# Mutating a nanobody against a UpxY family transcription antiterminator

The target was a UpxY family transcription antiterminator from *Mucilaginibacter pallidiroseus*, possibly a single domain of the full protein.

Target sequence: MKSPNDPNWMVLYTRSKWEKKVNRLLNDQNIVAYCPLVKTSKKWVDRQKVVEIPLFNSYIFVYARHLDLEKIVQTTGVVTYISYCGKPAIVRGQDIENIRAMVNKYHDLQAIPLQNLNIGDEAAILSGPWNNYQGAIQKINGKSVVMILKSMNYALTIRTDLQTLTPISKRN

Starting nanobody (VHH): DVQLQASGGGSVQAGGSLRLSCVASQNILSKSVLGWYRQVPGSQRERVALIDEYFTMYAGSVEGRFTISRDNAKNSIYLQMNNLKPEDSAVYYCRAISSGDYWGQGTQVTVSS

The two are predicted to dock like this:
Amino acid sequence: MKSPNDPNWMVLYTRSKWEKKVNRLLNDQNIVAYCPLVKTSKKWVDRQKVVEIPLFNSYIFVYARHLDLEKIVQTTGVVTYISYCGKPAIVRGQDIENIRAMVNKYHDLQAIPLQNLNIGDEAAILSGPWNNYQGAIQKINGKSVVMILKSMNYALTIRTDLQTLTPISKRN
Amino acid sequence: DVQLQASGGGSVQAGGSLRLSCVASQNILSKSVLGWYRQVPGSQRERVALIDEYFTMYAGSVEGRFTISRDNAKNSIYLQMNNLKPEDSAVYYCRAISSGDYWGQGTQVTVSS
Repeated sequence: MKSPNDPNWMVLYTRSKWEKKVNRLLNDQNIVAYCPLVKTSKKWVDRQKVVEIPLFNSYIFVYARHLDLEKIVQTTGVVTYISYCGKPAIVRGQDIENIRAMVNKYHDLQAIPLQNLNIGDEAAILSGPWNNYQGAIQKINGKSVVMILKSMNYALTIRTDLQTLTPISKRN
Repeated sequence: DVQLQASGGGSVQAGGSLRLSCVASQNILSKSVLGWYRQVPGSQRERVALIDEYFTMYAGSVEGRFTISRDNAKNSIYLQMNNLKPEDSAVYYCRAISSGDYWGQGTQVTVSS
């Protein structure tokens, strides 16, 4: 059983477009940090190029003790840590592994807050017994959902280039 | 207090393999995030690999070539290094992060062309 001083995965909020730099600065201090990067294609004048961009805008994960957060947020580019009910938001190690697996599996993966889905689709996701759903593709706002991170209120999606909206049909 | 003892370094030709070991003096590995780091003189220590109960992570420069593992019964952390390159030459340090933050003394890896 973990004590209050045991380290956990927590979330830092960074300045826009500083996610990779903050990740590097934290790791230079030997602070365990993870910035999930998604491979995506950029069109150049005469070819496609694969680049890596942060999956979550302005968020980076850090593995640390709560008491270390005040020092950690002094890192250049860190604005604050994310809190819930006055305490740092805790991310499970399994959620970190699930994110890592998904960014390695899919190109063009996006993280979309559940509240940015259509009202009916969000309600279906939140009301169901979904926990980190990894299953059949369900089309929402022209995107295919490949995972639900219910504890973080995010859906991980891939772009389908189709505008067809499909109700969520697989629940568990 | 916890002590980590690293071993298994040495000299090897490019393309070769080495296996690093790190033994903890106490039974803490099941409750820890464990890692291997490396340092070239004049540079900052860099993370090579991490492992805990649920996840593993690797530096991009070693992914597909290195494998971190642990044996909780032997209080040991391992790094299998395959297809070694001269740029992998460094002192390698094991690390355990729990309620405390513990580092091994390092073991030298030298890869010649």

Residues are numbered sequentially along each chain, not by an antibody scheme. All structures and changes in binding described here came from calculation, not experiment.

The site on the target centered on strand residues W9 and Y63 and nearby loop residues, including N5, P7, N30, V32, A33, Y34 and R65. Helices contributed N27 and D28, along with G93, Q94, I96, E97, R100 and N104.

In the starting model, the nanobody's CDR2 lay across the target's W9, V32, Y34 and the G93–R100 helix. Its V33 and I97 met target Y63, while its R47, R95 and W103 engaged the stretch from target N27 to A33. Each trial was compared with the parent, meaning the best design up to that point.

## Trial 1: Y54→F and F55→E

This pair was predicted to bind worse and was dropped. In the parent's CDR2, Y54 rested against target G93 and Q94, and F55 against target W9 and E97. The variant could not be placed reliably. A glutamate at 55 would remove a ring and bring negative charge near target E97, a plausible cost, though it could not be separated from losing the hydroxyl at 54.

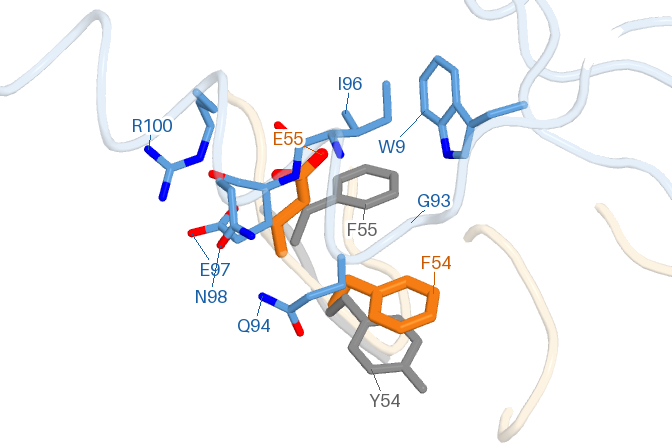
Y54→F and F55→E overlaid on the parent's pose near target W9, G93, Q94 and E97, with old side chains gray, new ones orange and target residues blue. Each close-up shows one of several predicted models, with close polar atoms joined by dashes; a bond that most other predictions lack is treated as absent in the text.

## Trial 2: Y54→G

The calculation disfavored the glycine, and the parent stayed. The mutation removed the ring that had covered target G93 and Q94, and no dependable pose emerged. Since target G93 has no side chain, it probably offers a flat patch of helix that suits an aromatic ring.

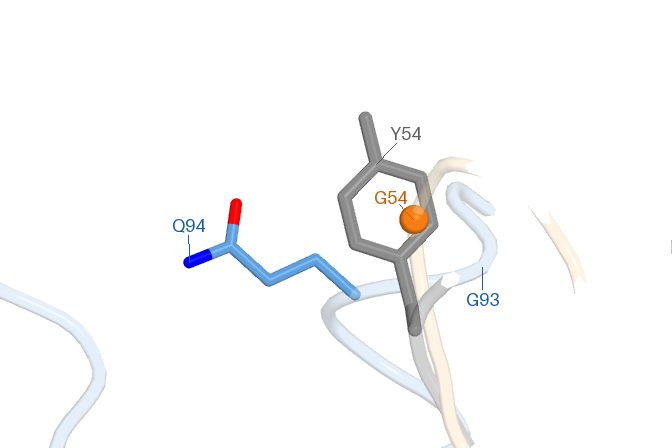
Y54→G beside target G93 and Q94.

## Trial 3: M57→L and S98→N

Predicted to bind better, this variant became the parent. In CDR2, M57 had touched target W9 and Y34; L57 kept Y34 and met target R100 instead of W9. In CDR3, residue 98 only grazed target P7, whether serine or asparagine. Leucine is less flexible than methionine and may have settled more readily against the aromatic surface, but neither mutation was tested alone.

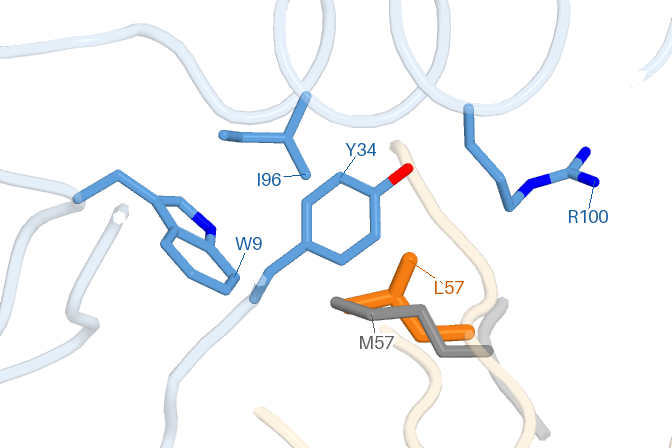
M57→L among target W9, Y34, I96 and R100.

## Trial 4: Y54→G

On the new parent, this mutation was strongly disfavored by the calculation and was not kept. Y54 had still been lying against target G93 and Q94, and without it the placement of the nanobody was again uncertain. The mutations at 57 and 98 evidently did not make up for the missing ring.

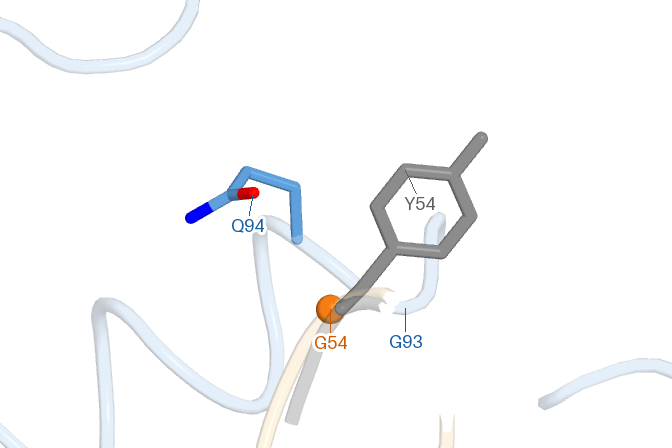
Y54→G superimposed on the parent's pose, with target G93 and Q94.

## Trial 5: D52→N and G100→N

Predicted binding was much worse, so both mutations were discarded. Neither D52 in CDR2 nor G100 in CDR3 had a consistent contact with the target, yet the variant lacked a trustworthy pose. The contacts did not explain this. Removing the aspartate's charge or the glycine's backbone freedom might have altered a loop's shape.

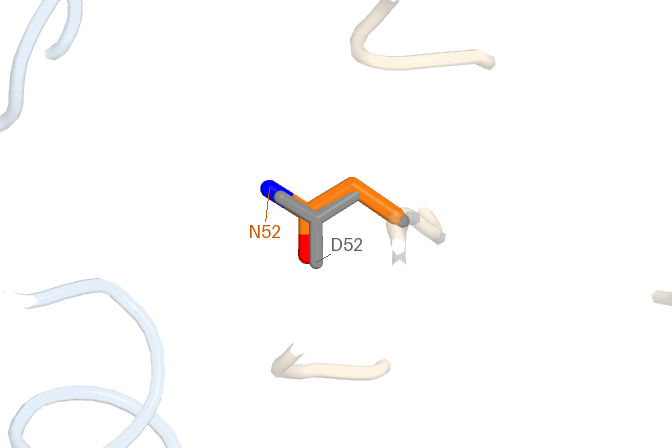
D52→N overlaid on the parent's pose, with no target residue near enough to show.

## Trial 6: I97→S

The serine variant was predicted to bind far worse and was set aside. I97 in CDR3 had only brushed target P7, V32 and Y63, and the model could not position the variant with confidence. Those neighbors form a largely nonpolar patch, so a small polar side chain may have left it poorly covered or weakened support for the loop.

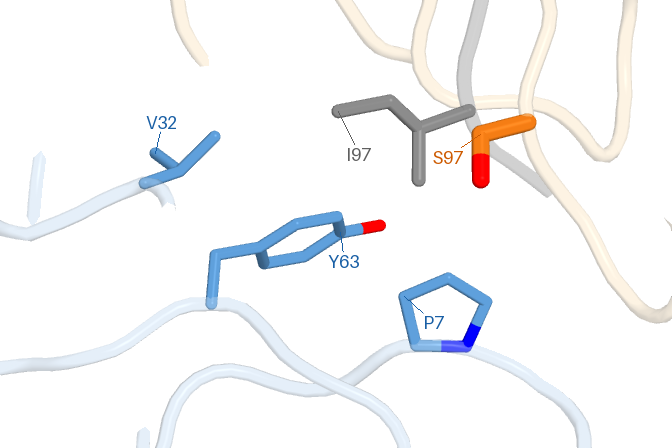
I97→S near target P7, V32 and Y63.

## Trial 7: Y54→M and F55→L

The calculation heavily disfavored this pair, leaving the parent in place. The CDR2 rings had covered target G93 and Q94 (from Y54) and target W9 and E97 (from F55). Their replacements gave no reliable pose. Both new side chains were hydrophobic, which suggested that at least one position also needed the size or flatness of a ring.

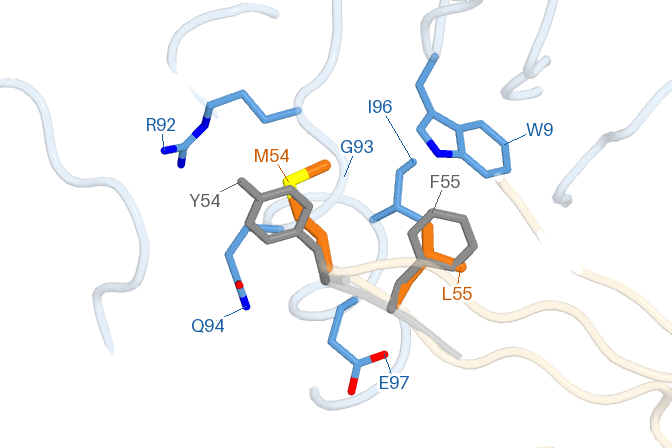
Y54→M and F55→L laid onto the parent's pose near target W9, G93, Q94 and E97.

## Trial 8: L34→M and T56→I

The calculation favored these mutations, and both were carried forward. Residue 34 in CDR1 stayed out of regular contact with the target. Residue 56 in CDR2 made the same backbone hydrogen bonds to target E97 and R100 before and after. Isoleucine retains threonine's β-branching, which may have preserved that geometry, but the contacts showed neither why the pair helped nor which mutation mattered.

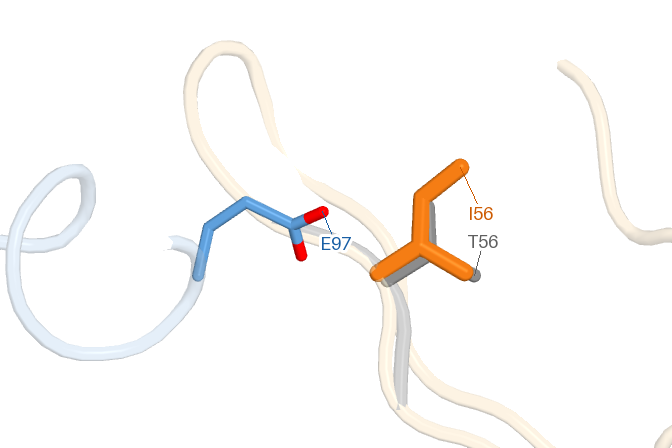
T56→I next to target E97.

## Trial 9: V33→A

The alanine variant was predicted to bind better and took over as parent. This CDR1 position sat against target Y63 with either side chain, while the nanobody's L57 lost its contact with target R100. With no contact gained, the reason was unclear. One inference is that space beside Y63 was tight and a lone methyl group fitted more comfortably.

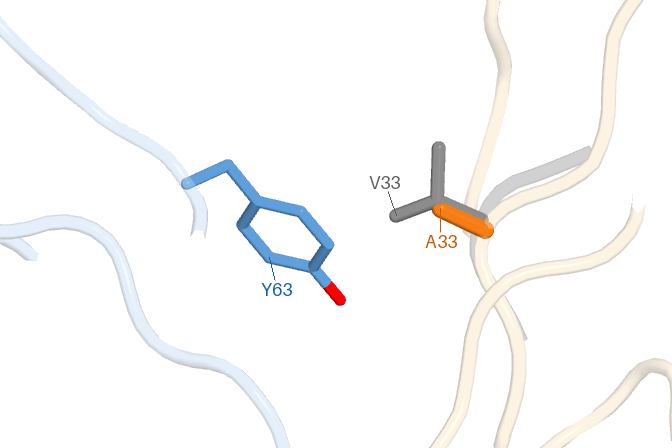
V33→A against target Y63.

## Trial 10: Y54→G

Here glycine was predicted to bind much worse, and the tyrosine was retained. The parent's Y54 leaned on target G93, whereas G54 made no lasting contact. Removing this side chain had now been costly in three different backgrounds, supporting the idea that covering this part of the helix mattered.

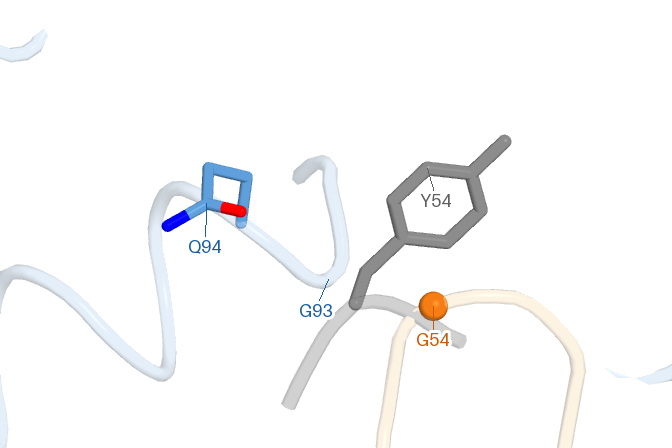
Y54→G alongside target G93 and Q94.

## Trial 11: L29→V

Predicted binding was essentially unchanged, and the parent was kept. Neither leucine nor valine at this CDR1 position touched the target consistently. A modest hydrophobic swap away from the interface appeared to be tolerated.

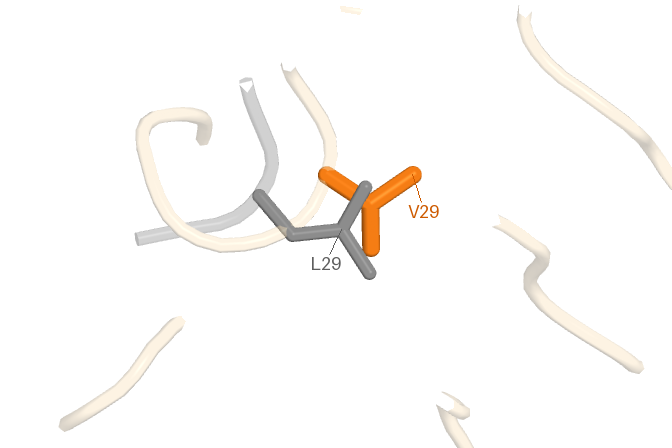
L29→V, with no target residue within drawing distance.

## Trial 12: L29→V and D52→G

Together these were strongly disfavored, and neither was adopted. The nanobody's L29 had been clear of the target, and its D52 had only skimmed target Y63. The variant's pose was uncertain. Because L29→V alone had been neutral on this same parent, D52→G was the likelier cause.

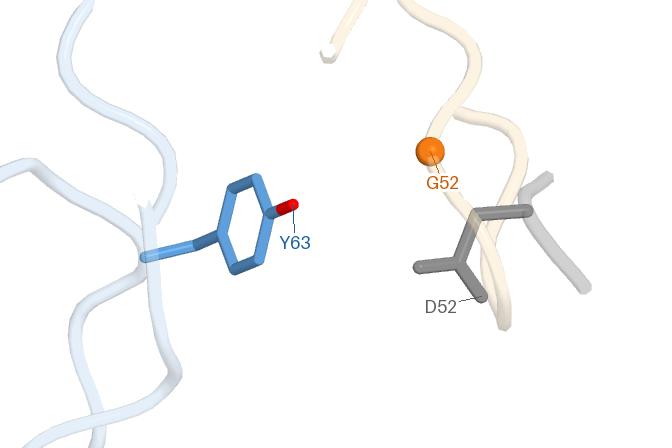
D52→G near target Y63.

## Trial 13: A33→E and F55→K

This variant was predicted to bind far worse and went no further. The nanobody's A33 had nestled against target Y63, and its F55 against target W9, G93 and E97. No convincing pose was found after the swap. Each mutation put a charge where a nonpolar side chain had met an aromatic residue, so either could have been responsible. Any attraction between the lysine and target E97 was apparently insufficient.

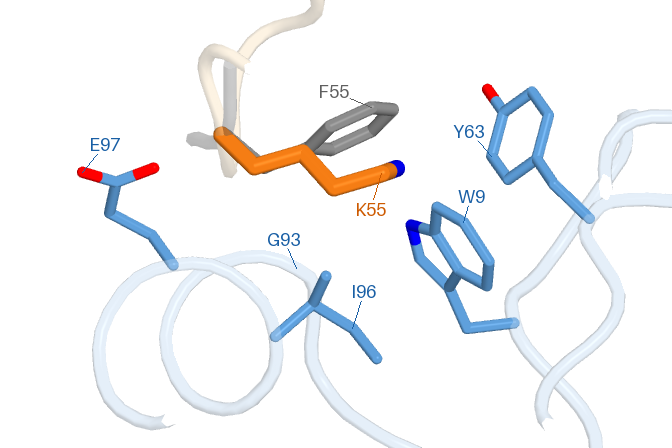
F55→K overlaid on the parent's pose among target W9, Y63, G93, I96 and E97.

## Trial 14: I56→F and S99→D

The calculation disfavored the pair by a wide margin, so the parent stood. The backbone of the nanobody's I56 had hydrogen-bonded to target E97 and R100. In CDR3, S99 had touched target N5 and formed a backbone hydrogen bond with target R65. The variant could not be modelled in a dependable position. A bulky ring might have crowded the helix, or the aspartate might have fitted poorly despite the nearby arginine.

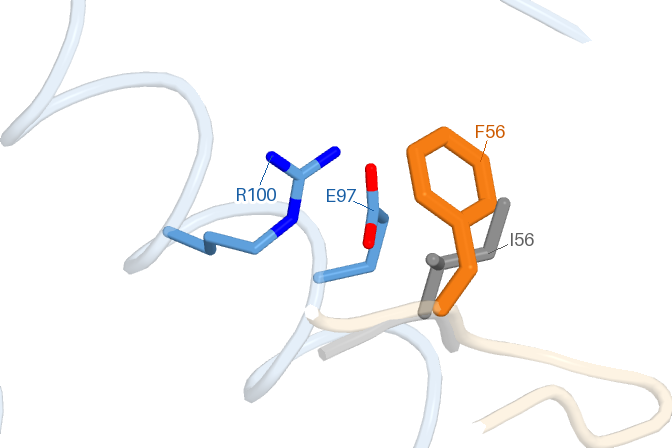
I56→F superimposed on the parent's pose beside target E97 and R100.

## Trial 15: D52→G

Alone, this mutation was predicted to bind much worse and was rejected. The slight contact between the nanobody's D52 and target Y63 disappeared, and its F55 also lost contact with target E97. That second loss suggested that D52 helped hold CDR2 in shape. Such a role would fit trials 5 and 12 too, although both included another mutation.

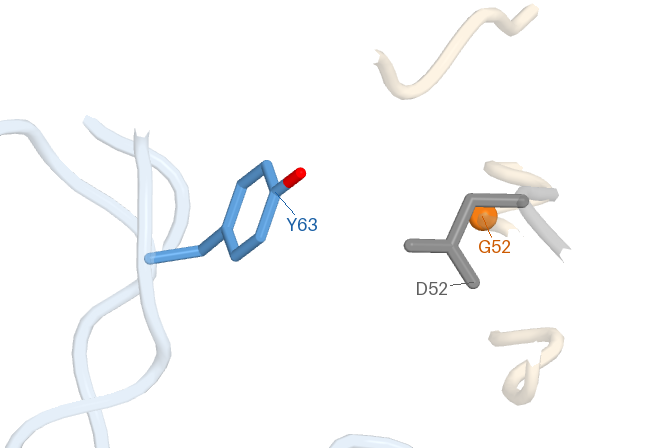
D52→G with target Y63 nearby.

## Trial 16: L50→F and I56→K

The calculation showed no clear preference, and the parent remained. In CDR2, L50 had touched target V32, while F50 also reached target W9 and Y63. K56 only grazed target E97 and R100, without the earlier backbone hydrogen bonds.

Elsewhere, the nanobody's D52 gained a hydrogen bond to target W9, its Y54 reached target Q94, and its F55 traded target G93 for Y34. Its R47 lost the hydrogen bond to the backbone of target A33, and its L57 left target W9, which it had contacted in this parent. The gains and losses seemed to cancel.

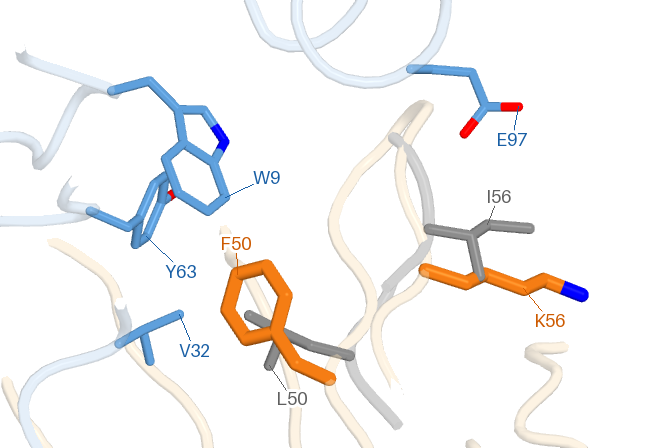
L50→F and I56→K with target W9, V32, Y63 and E97.

## Trial 17: Y54→Q and S99→G

Predicted binding fell sharply, and the pair was not kept. The nanobody's Q54 stayed against target G93 and added a hydrogen bond to its backbone. Its G99 only brushed target N5, D6, P7 and R65, losing the serine's closer contact with N5 and backbone bond to R65. The new hydrogen bond apparently could not offset losing the ring, the CDR3 anchor, or both.

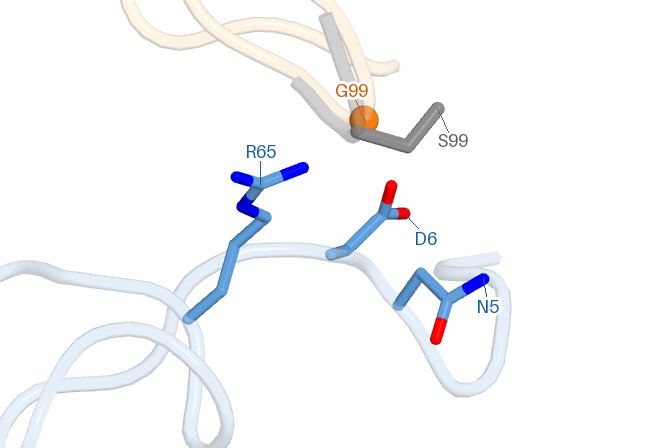
S99→G near target N5, D6 and R65.

## The final design

The best design came from trial 9 and carried V33→A, L34→M, T56→I, M57→L and S98→N. It was predicted to bind far better than the starting nanobody, with a confidently modelled interface.

Final sequence: DVQLQASGGGSVQAGGSLRLSCVASQNILSKSAMGWYRQVPGSQRERVALIDEYFILYAGSVEGRFTISRDNAKNSIYLQMNNLKPEDSAVYYCRAINSGDYWGQGTQVTVSS

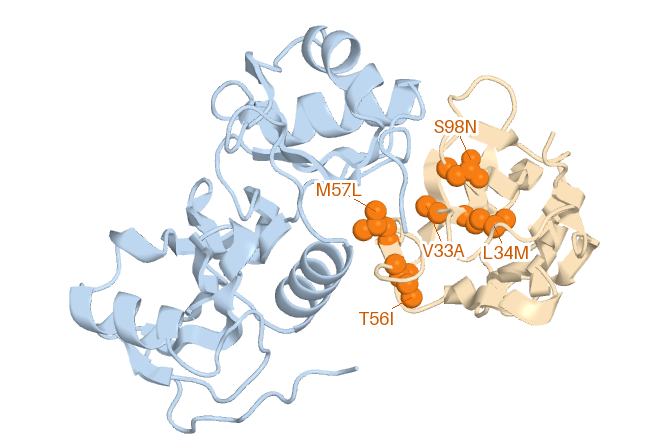
The final complex, with the target pale blue, the nanobody pale orange and side chains that differ from the start as orange spheres.

## What the predictions favor at this site

CDR2 carried much of the modelled interface. The predictions favored aromatic rings at nanobody positions 54 and 55, with tyrosine over target G93 and phenylalanine against target W9, G93 and E97. They also favored keeping D52, probably for loop shape. Hydrophobic L50 and L57 covered target V32, W9 and Y34, while I56 bonded through its backbone to target E97 and R100.

Near target Y63, the calculation preferred a small alanine at nanobody position 33 and isoleucine over serine at 97. Polar contacts ringed this core: nanobody R47 with target N27 and A33, R95 with target N30, S99 with target R65, and E63 with target R100 (a salt bridge) and N104. Nanobody W103 also rested on target N30. Of these outer positions only 99 was varied, and never alone.

The clearest mutations to avoid were glycine at nanobody position 52 or 54 and serine at 97. Charges at 33 or 55, phenylalanine at 56 and replacements for S99 were also disfavored, though only in pairs. Overall, the predictions favored conservative changes that left the CDR2 rings and backbone hydrogen bonds intact.